# Reshaping a minibinder against a universal stress protein

The target, a universal stress protein from Halobacteriaceae: MYDTVLVPTDGGDAAADGVEHAFDLAAAHDASVHVLSVAAPGMETVAIGGGSVGSMAAANQAASERTADEVVAAAEERGIEATRSVESGLPHRVILSHVRRHDADVVVMGTHGRTGITRALTGSVTERVIRHADVPVIAVRAQD

The starting design, a 64-residue minibinder: SLMEKKRRRFKRIFKTLKKLADEKNAQFVVKDPDGRLFYISPGSVETIEEDDLRKVLLEIANNQ

Predicted starting complex, target first:
């Protein structure tokens, strides 16, 4: 029996489908969910306009917090205990560090973003997590 | 042993994934505690070679 399903998300439709399957798995095993929203990295220390960089980082953080809160609310609607984290950085590194930090027993993630523009939880991120994680990783397709 | 507990836990997860694949018409890729890769789809389980992992993930993403 396992206690924690780690659910990385970037708020895309593929991430939403991965979230639903993560909830199905958690409910079947009476496990809790830890939602990890990965914010776009960084900050340039020098940028044209100065304040624009700080404003972009705050916006990215706020969007990631909103995404995480939405997923937690969805879990709670289904009676699933959920917690959340928001962290900026390279998605695969952030995800792998949270597996270790939270003693996650399984990771559930989508296979890619919906558009031609790559989202944080792309197929290459998913592949890297599968290859390097010390726990089962479940990659799931977004359903149209 | 610790490995036996991990394998037993994985077997329960795997059984659930097979059921979900059928019920939700879904596809999953999963890695077991020994590093073996599986592609689960409705009514089917196939092993995946490590070199084919990226290809399979892309096929799943594109509803292949």
């Amino acid at each position: 029996m396992y206690d924690t399903v780690l659910v990385p998300t970037d708020g895309g439709d593929a991430a939403a489908d991965g979230v639903e399957h993560a909830f199905d798995l958690a409910a079947a095993h009476d496990a809790s969910v830890h939602v990890l929203s990965v914010a776009a990295p960084g900050m340039e220390t020098v940028a044209i306009g100065g304040g624009s960089v700080g404003s972009m980082a705050a916006a990215n953080q706020a969007a990631s917090e909103r995404t995480a809160d939405e997923v937690v609310a969805a879990a709670e609607e289904r009676g699933i205990e959920a917690t959340r984290s928001v962290e900026s950085g390279l998605p695969h590194r952030v995800i792998l560090s949270h597996v270790r930090r939270h003693d996650a027993d399984v990771v559930v993630m989508g296979t890619h973003g919906r558009t031609g523009i790559t989202r944080a939880l792309t197929g290459s991120v998913t592949e890297r997590v599968i290859r390097h994680a010390d726990v089962p990783v479940i990659a799931v397709r977004a359903q149209d | 042993s610790l490995m036996e507990k991990k394998r037993r836990r994985f077997k329960r997860i795997f059984k659930t994934l097979k059921k979900l694949a059928d019920e939700k018409n879904a596809q999953f890729v999963v890695k077991d505690p020994d590093g073996r890769l599986f592609y689960i789809s409705p009514g089917s389980v196939e092993t995946i070679e490590e070199d084919d992992l990226r290809k399979v993930l892309l096929e799943i993403a594109n509803n292949q």

Let us begin with the site. The binder's first strand lay along the target's strand from V137 to A142, with a backbone hydrogen bond to A139. On one side, its first helix covered the target's D24, L25, H29 and I138. On the other, its second helix met the target's E127, I130 and R131.

The structures and outcomes we will follow were computed by a model, so they are plausible but untested by experiment.

## F10M and Q27N

The first candidate, F10M with Q27N, was predicted to bind better and became the best design so far. Methionine rested on the target's P136, as phenylalanine had. Q27 had only grazed the target, whereas N27 made a backbone hydrogen bond with its R141, and the binder's P33 now reached P136. Longer strand pairing may have helped, but the credit cannot be divided between the substitutions.

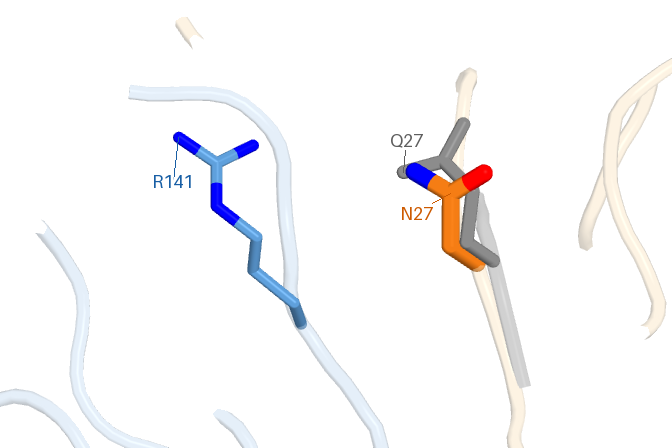
Q27N beside the target's R141, with the old side chain gray, the new one orange and target residues blue. Only one of the repeated predictions is pictured each time, with dashes for its possible hydrogen bonds; the discussion ignores those that don't recur across predictions.

## F28L

With F28L, the model expected no real change, and the substitution was not kept. The phenylalanine ring had spanned the target's H21, I138 and V140, while the smaller leucine reached only V140. The binder's L20 picked up H21, which may have compensated.

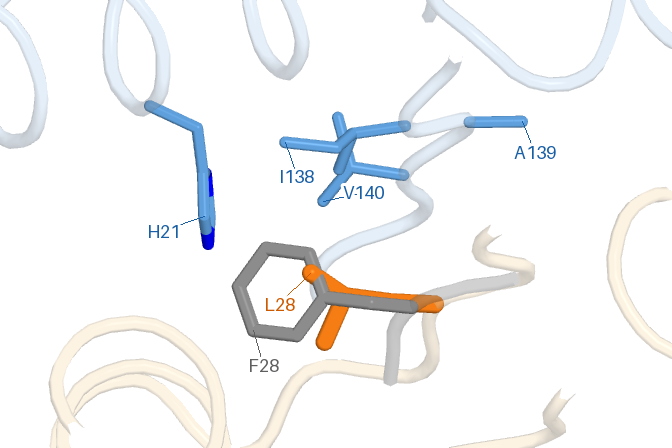
F28L among the target's H21, I138, A139 and V140.

## L17Q and V29F

Together, L17Q and V29F were expected to hurt badly, and both were dropped. Glutamine stayed against the target's I138 and added a hydrogen bond to H21, while phenylalanine kept the backbone bond to A139 and leaned on that residue. But the binder's N27 and K31 lost their backbone bonds to the target's R141 and V137, and its V30 left I138. A polar group on a hydrophobic patch, or a bulky ring mid-strand, could have disturbed the pairing.

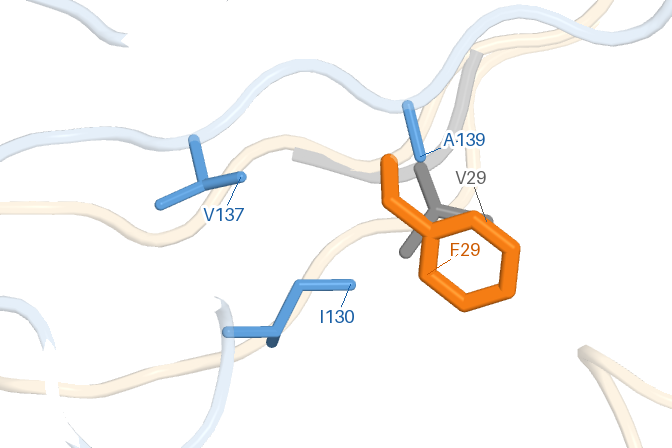
V29F with the target's I130, V137 and A139.

## R12L and V29T

R12L and V29T left predicted binding about the same and were set aside. Position 12 only brushed the target's H29 with either side chain. Threonine, branched like valine and similar in size, preserved the backbone bond to the target's A139, so a small polar group seemed acceptable here.

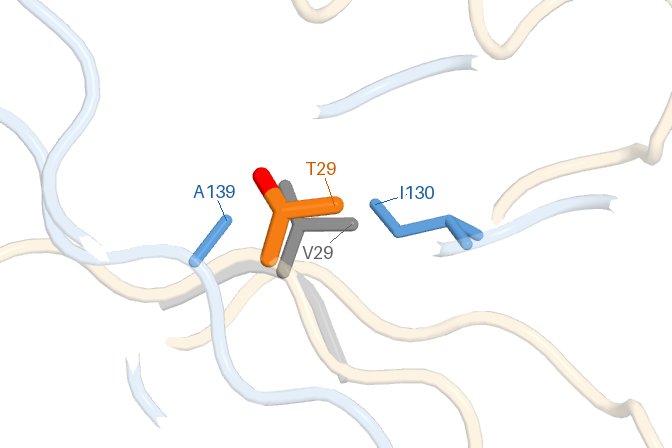
V29T near the target's I130 and A139.

## V30K and N62W

The candidate carrying V30K and N62W was far less likely to bind, by the model, and was discarded. Valine had nestled against the target's I138, but lysine hardly reached it. Position 62 went from no lasting contact to a glancing one with the target's R114. Trading hydrophobic packing for a charge is the likelier explanation, although the tryptophan cannot be ruled out.

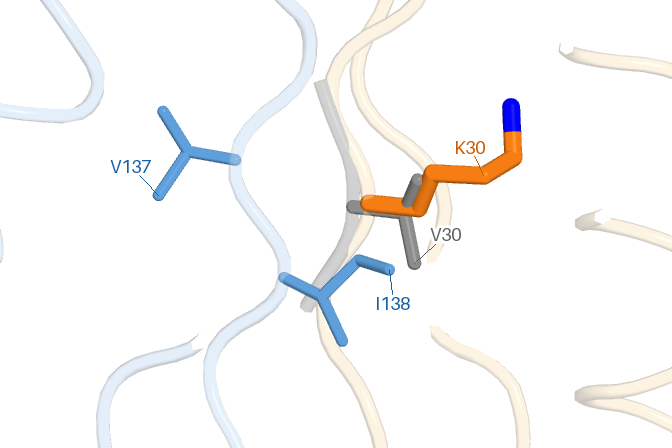
V30K beside the target's V137 and I138.

## P33V

P33V was predicted to make a stronger binder, and it joined the best design so far. Both residues sat against the target's P136, and the binder's K31 actually lost a hydrogen bond to the backbone of the target's R131. The contacts therefore do not explain the gain. Perhaps valine let this loop settle more comfortably than the rigid proline ring did.

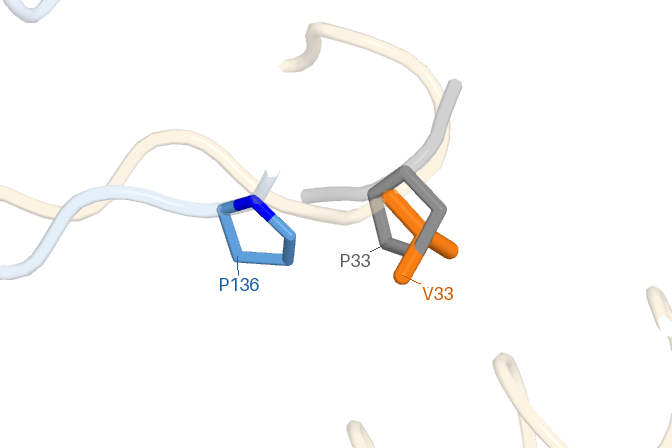
P33V next to the target's P136.

## F28V, L53M and R54A

The trio F28V, L53M and R54A was expected neither to help nor to hurt, and was not carried forward. Valine kept only V140 of the ring's target partners. Methionine held the target's I130 and R131 but let go of E127, and alanine gave up the salt bridge to E127. The interface apparently had some contacts to spare.

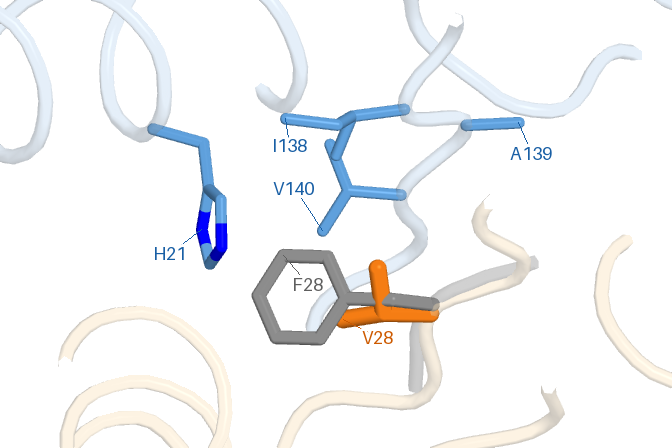
F28V with the target's H21, I138, A139 and V140.

## L20F, L37F and R54E

Combining L20F, L37F and R54E made little difference to predicted binding, so the best design so far stood. F20 added the target's L25 to leucine's contact with D24, and F37 settled onto the target's I130, which L37 had scarcely met. Meanwhile, E54 replaced a salt bridge with a like charge beside the target's E127. Extra packing may have offset repulsion, or neither may have mattered much.

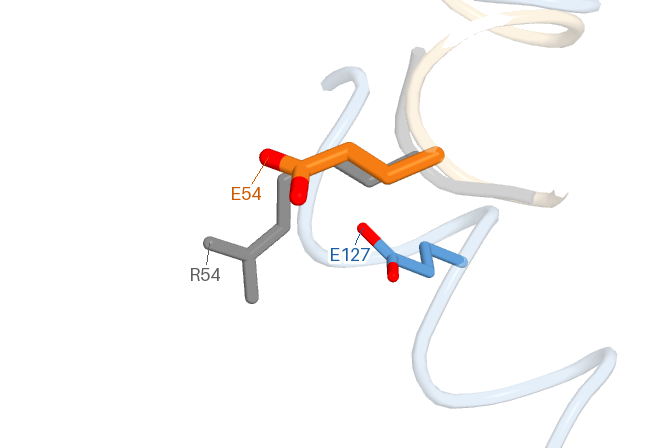
R54E facing the target's E127.

## R9S and M10S

R9S with M10S was predicted to bind worse and was rejected. Arginine had formed salt bridges with the target's D3 and D105, whereas serine merely skimmed M1 and Y2. At position 10, serine lost methionine's hold on the target's P136. Short polar side chains presumably left this end of the helix with little grip.

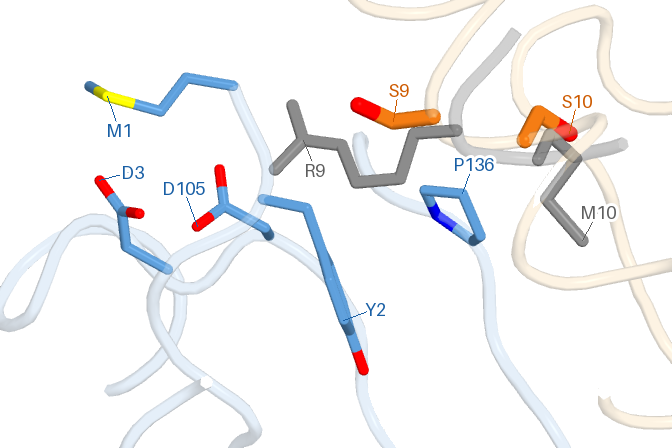
R9S and M10S near the target's M1, Y2, D3, D105 and P136.

## R12M, N25T and N27Q

The model saw no clear effect from R12M, N25T and N27Q, and none was retained. Position 12 still only grazed the target's H29, and positions 25 and 27 kept their backbone bonds to its Q143 and R141. Notice that glutamine was back at 27 with the bond intact, so that bond did not require asparagine.

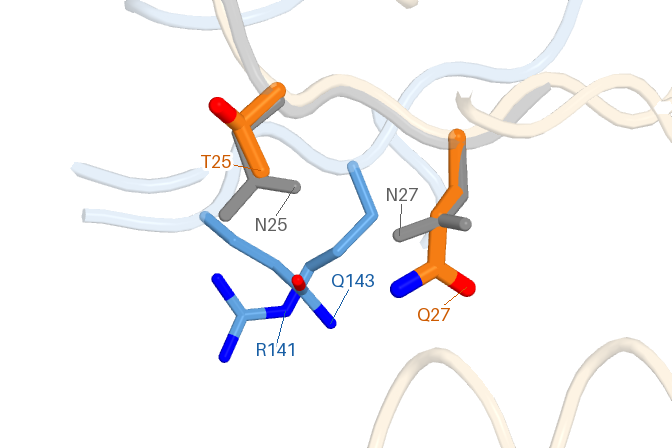
N27Q and N25T alongside the target's R141 and Q143.

## K5L, A26S and Y39R

K5L, A26S and Y39R were together expected to help, and all three entered the best design so far. Positions 5 and 39 had no lasting target contact before or after. Alanine at 26 had hardly met the target's H21, but serine lay against it and made a hydrogen bond, and the binder's K24 also reached H21. A small hydroxyl suits a histidine partner and offers the most visible explanation, though serine was not tested alone.

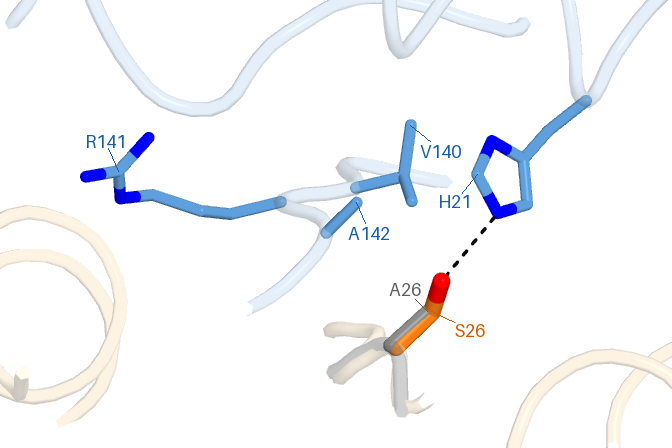
A26S among the target's H21, V140, R141 and A142.

## D32E

Predicted binding held steady with D32E, which was not adopted. Both acidic side chains had only marginal contact with the target's P136, so the extra length found no partner. Hydrogen bonds from the binder's R12 to the target's H29 and from its A61 to the target's R141 disappeared at no evident cost.

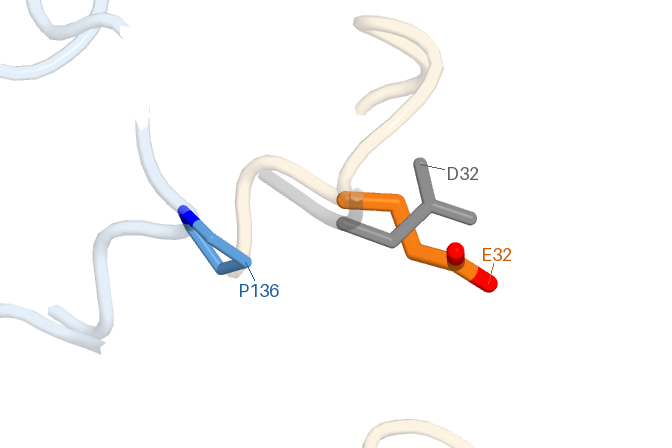
D32E near the target's P136.

## R9A and A61L

R9A and A61L gave a candidate about as likely to bind, by the model, and were left behind. Alanine lost the salt bridge to the target's D105 but touched Y2, as the binder's K6 and M10 now did. Leucine at 61 exchanged contacts with the target's H112 and R141 for packing on T111 and G113. Both regions seemed to trade one set of partners for another.

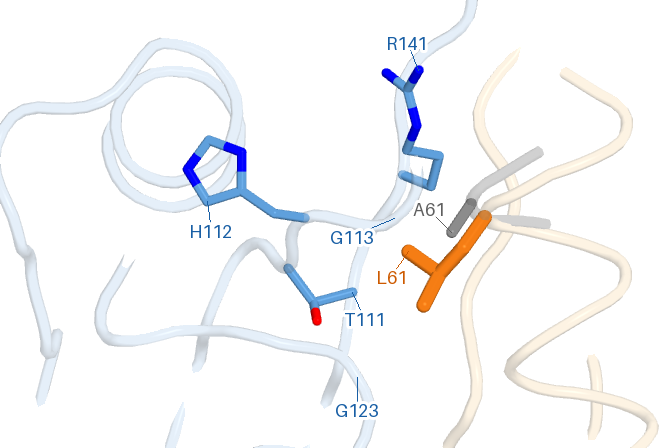
A61L with the target's T111, H112, G113, G123 and R141.

## S26M and V29K

A weaker binder was expected from S26M with V29K, and the pair was dropped. Methionine still touched the target's H21 but lost serine's hydrogen bond, while lysine kept the backbone bond to A139. The binder's N25 and N27 lost their backbone bonds to the target's Q143 and R141. Either longer side chain may have loosened this end of the strand.

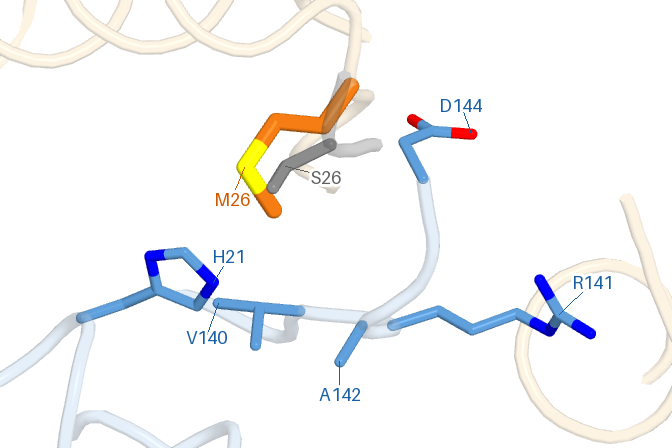
S26M beside the target's H21, V140, R141, A142 and D144.

## N27L and Q64N

N27L with Q64N was predicted to bind about equally well and was not kept. Leucine preserved the backbone bond to the target's R141 and added packing on Q143, to which the binder's N25 gained hydrogen bonds. The binder's last residue lost what little contact it had. Once again, the backbone at 27 seemed to matter more than the side chain.

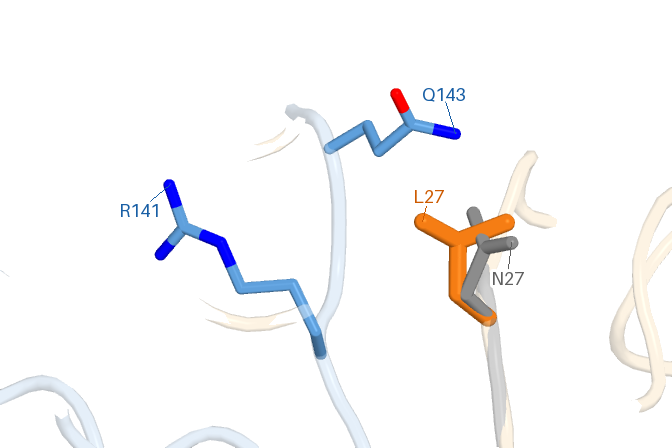
N27L against the target's R141 and Q143.

## R9Q and N25A

For R9Q and N25A, the prediction hardly moved, and the best design so far remained. Glutamine swapped the salt bridge with the target's D105 for packing on M1 and Y2. Alanine no longer rested against the target's Q143 but kept the backbone bond, which needs no particular side chain.

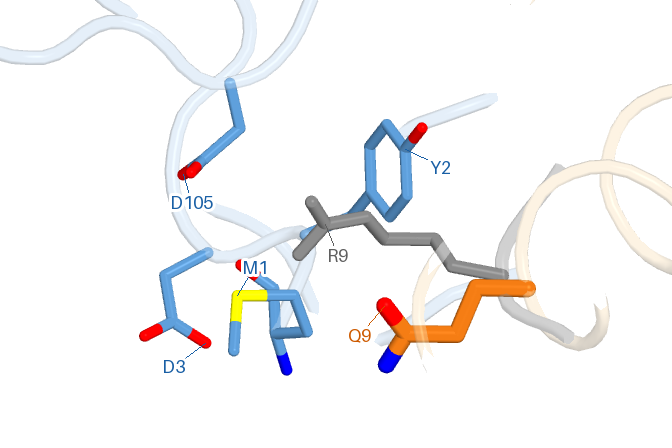
R9Q near the target's M1, Y2, D3 and D105.

## R9L, K24R and N25F

R9L, K24R and N25F were expected to be roughly neutral and were passed over. Leucine also left the target's D105 for M1 and Y2, and F25 kept asparagine's contacts with Q143. Arginine at 24 held the salt bridge to the target's D24, but lost the one to E20 and approached the like-charged R78. R9 had now been replaced repeatedly without a predicted cost, hinting that the earlier double-serine candidate suffered from losing M10.

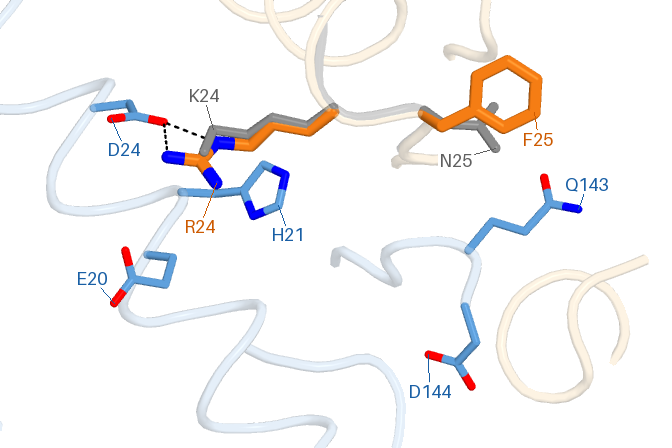
K24R and N25F with the target's E20, H21, D24, Q143 and D144.

## T16F and L17W

The model predicted worse binding for T16F with L17W, and neither was kept. Phenylalanine spread across the target's D24, L25, A28 and H29, while tryptophan added H21, L25 and V108 to leucine's contact with I138. Yet the hydrogen bonds from the binder's T16 and R12 to the target's H29 vanished. The rings may have crowded the space under the helix, so touching more residues did not mean fitting better.

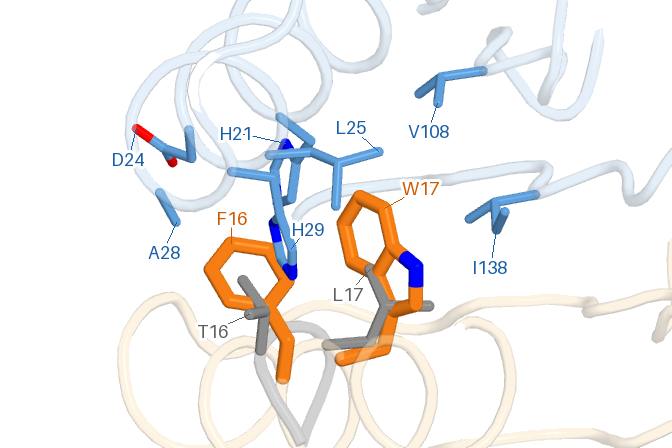
T16F and L17W among the target's H21, D24, L25, A28, H29, V108 and I138.

## The design and its target

The best design overall carried K5L, F10M, A26S, Q27N, P33V and Y39R. It was predicted to bind far better than the start, and the model was confident in its interface.

Its sequence: SLMELKRRRMKRIFKTLKKLADEKNSNFVVKDVDGRLFRISPGSVETIEEDDLRKVLLEIANNQ

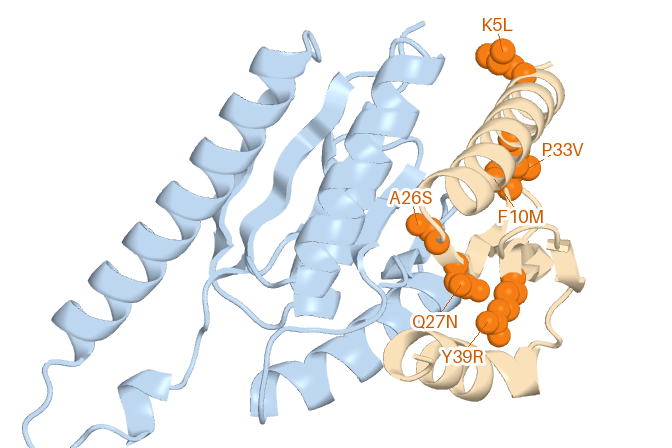
The whole final complex, with the target pale blue, the binder pale orange and side chains that differ from the start as orange spheres.

So what does this target want? The predictions favor continuous strand pairing, with the backbones of binder positions 25, 27, 29 and 31 meeting the target's Q143, R141, A139 and V137. Side chains at 25 and 27 could vary, while 29 did best with compact valine or threonine.

Around that strand, they favor moderately sized hydrophobic residues: the binder's L17 and V30 on the target's I138, and M10 and V33 on its P136. The binder's F28 covered the target's V140, though smaller hydrophobic residues also served, and its L53 and L57 covered the target's I130. Small hydroxyl residues appeared to suit the target's histidines, with the binder's S26 at H21 and T16 at H29. The salt bridges from binder positions 9 and 54 looked replaceable.

The predictions argue against lysine at 30, long or bulky residues at 26 and 29, glutamine at 17, large rings at 16 and 17, and serines at 9 and 10. Each of those warnings came from paired substitutions, so the individual blame remains an inference.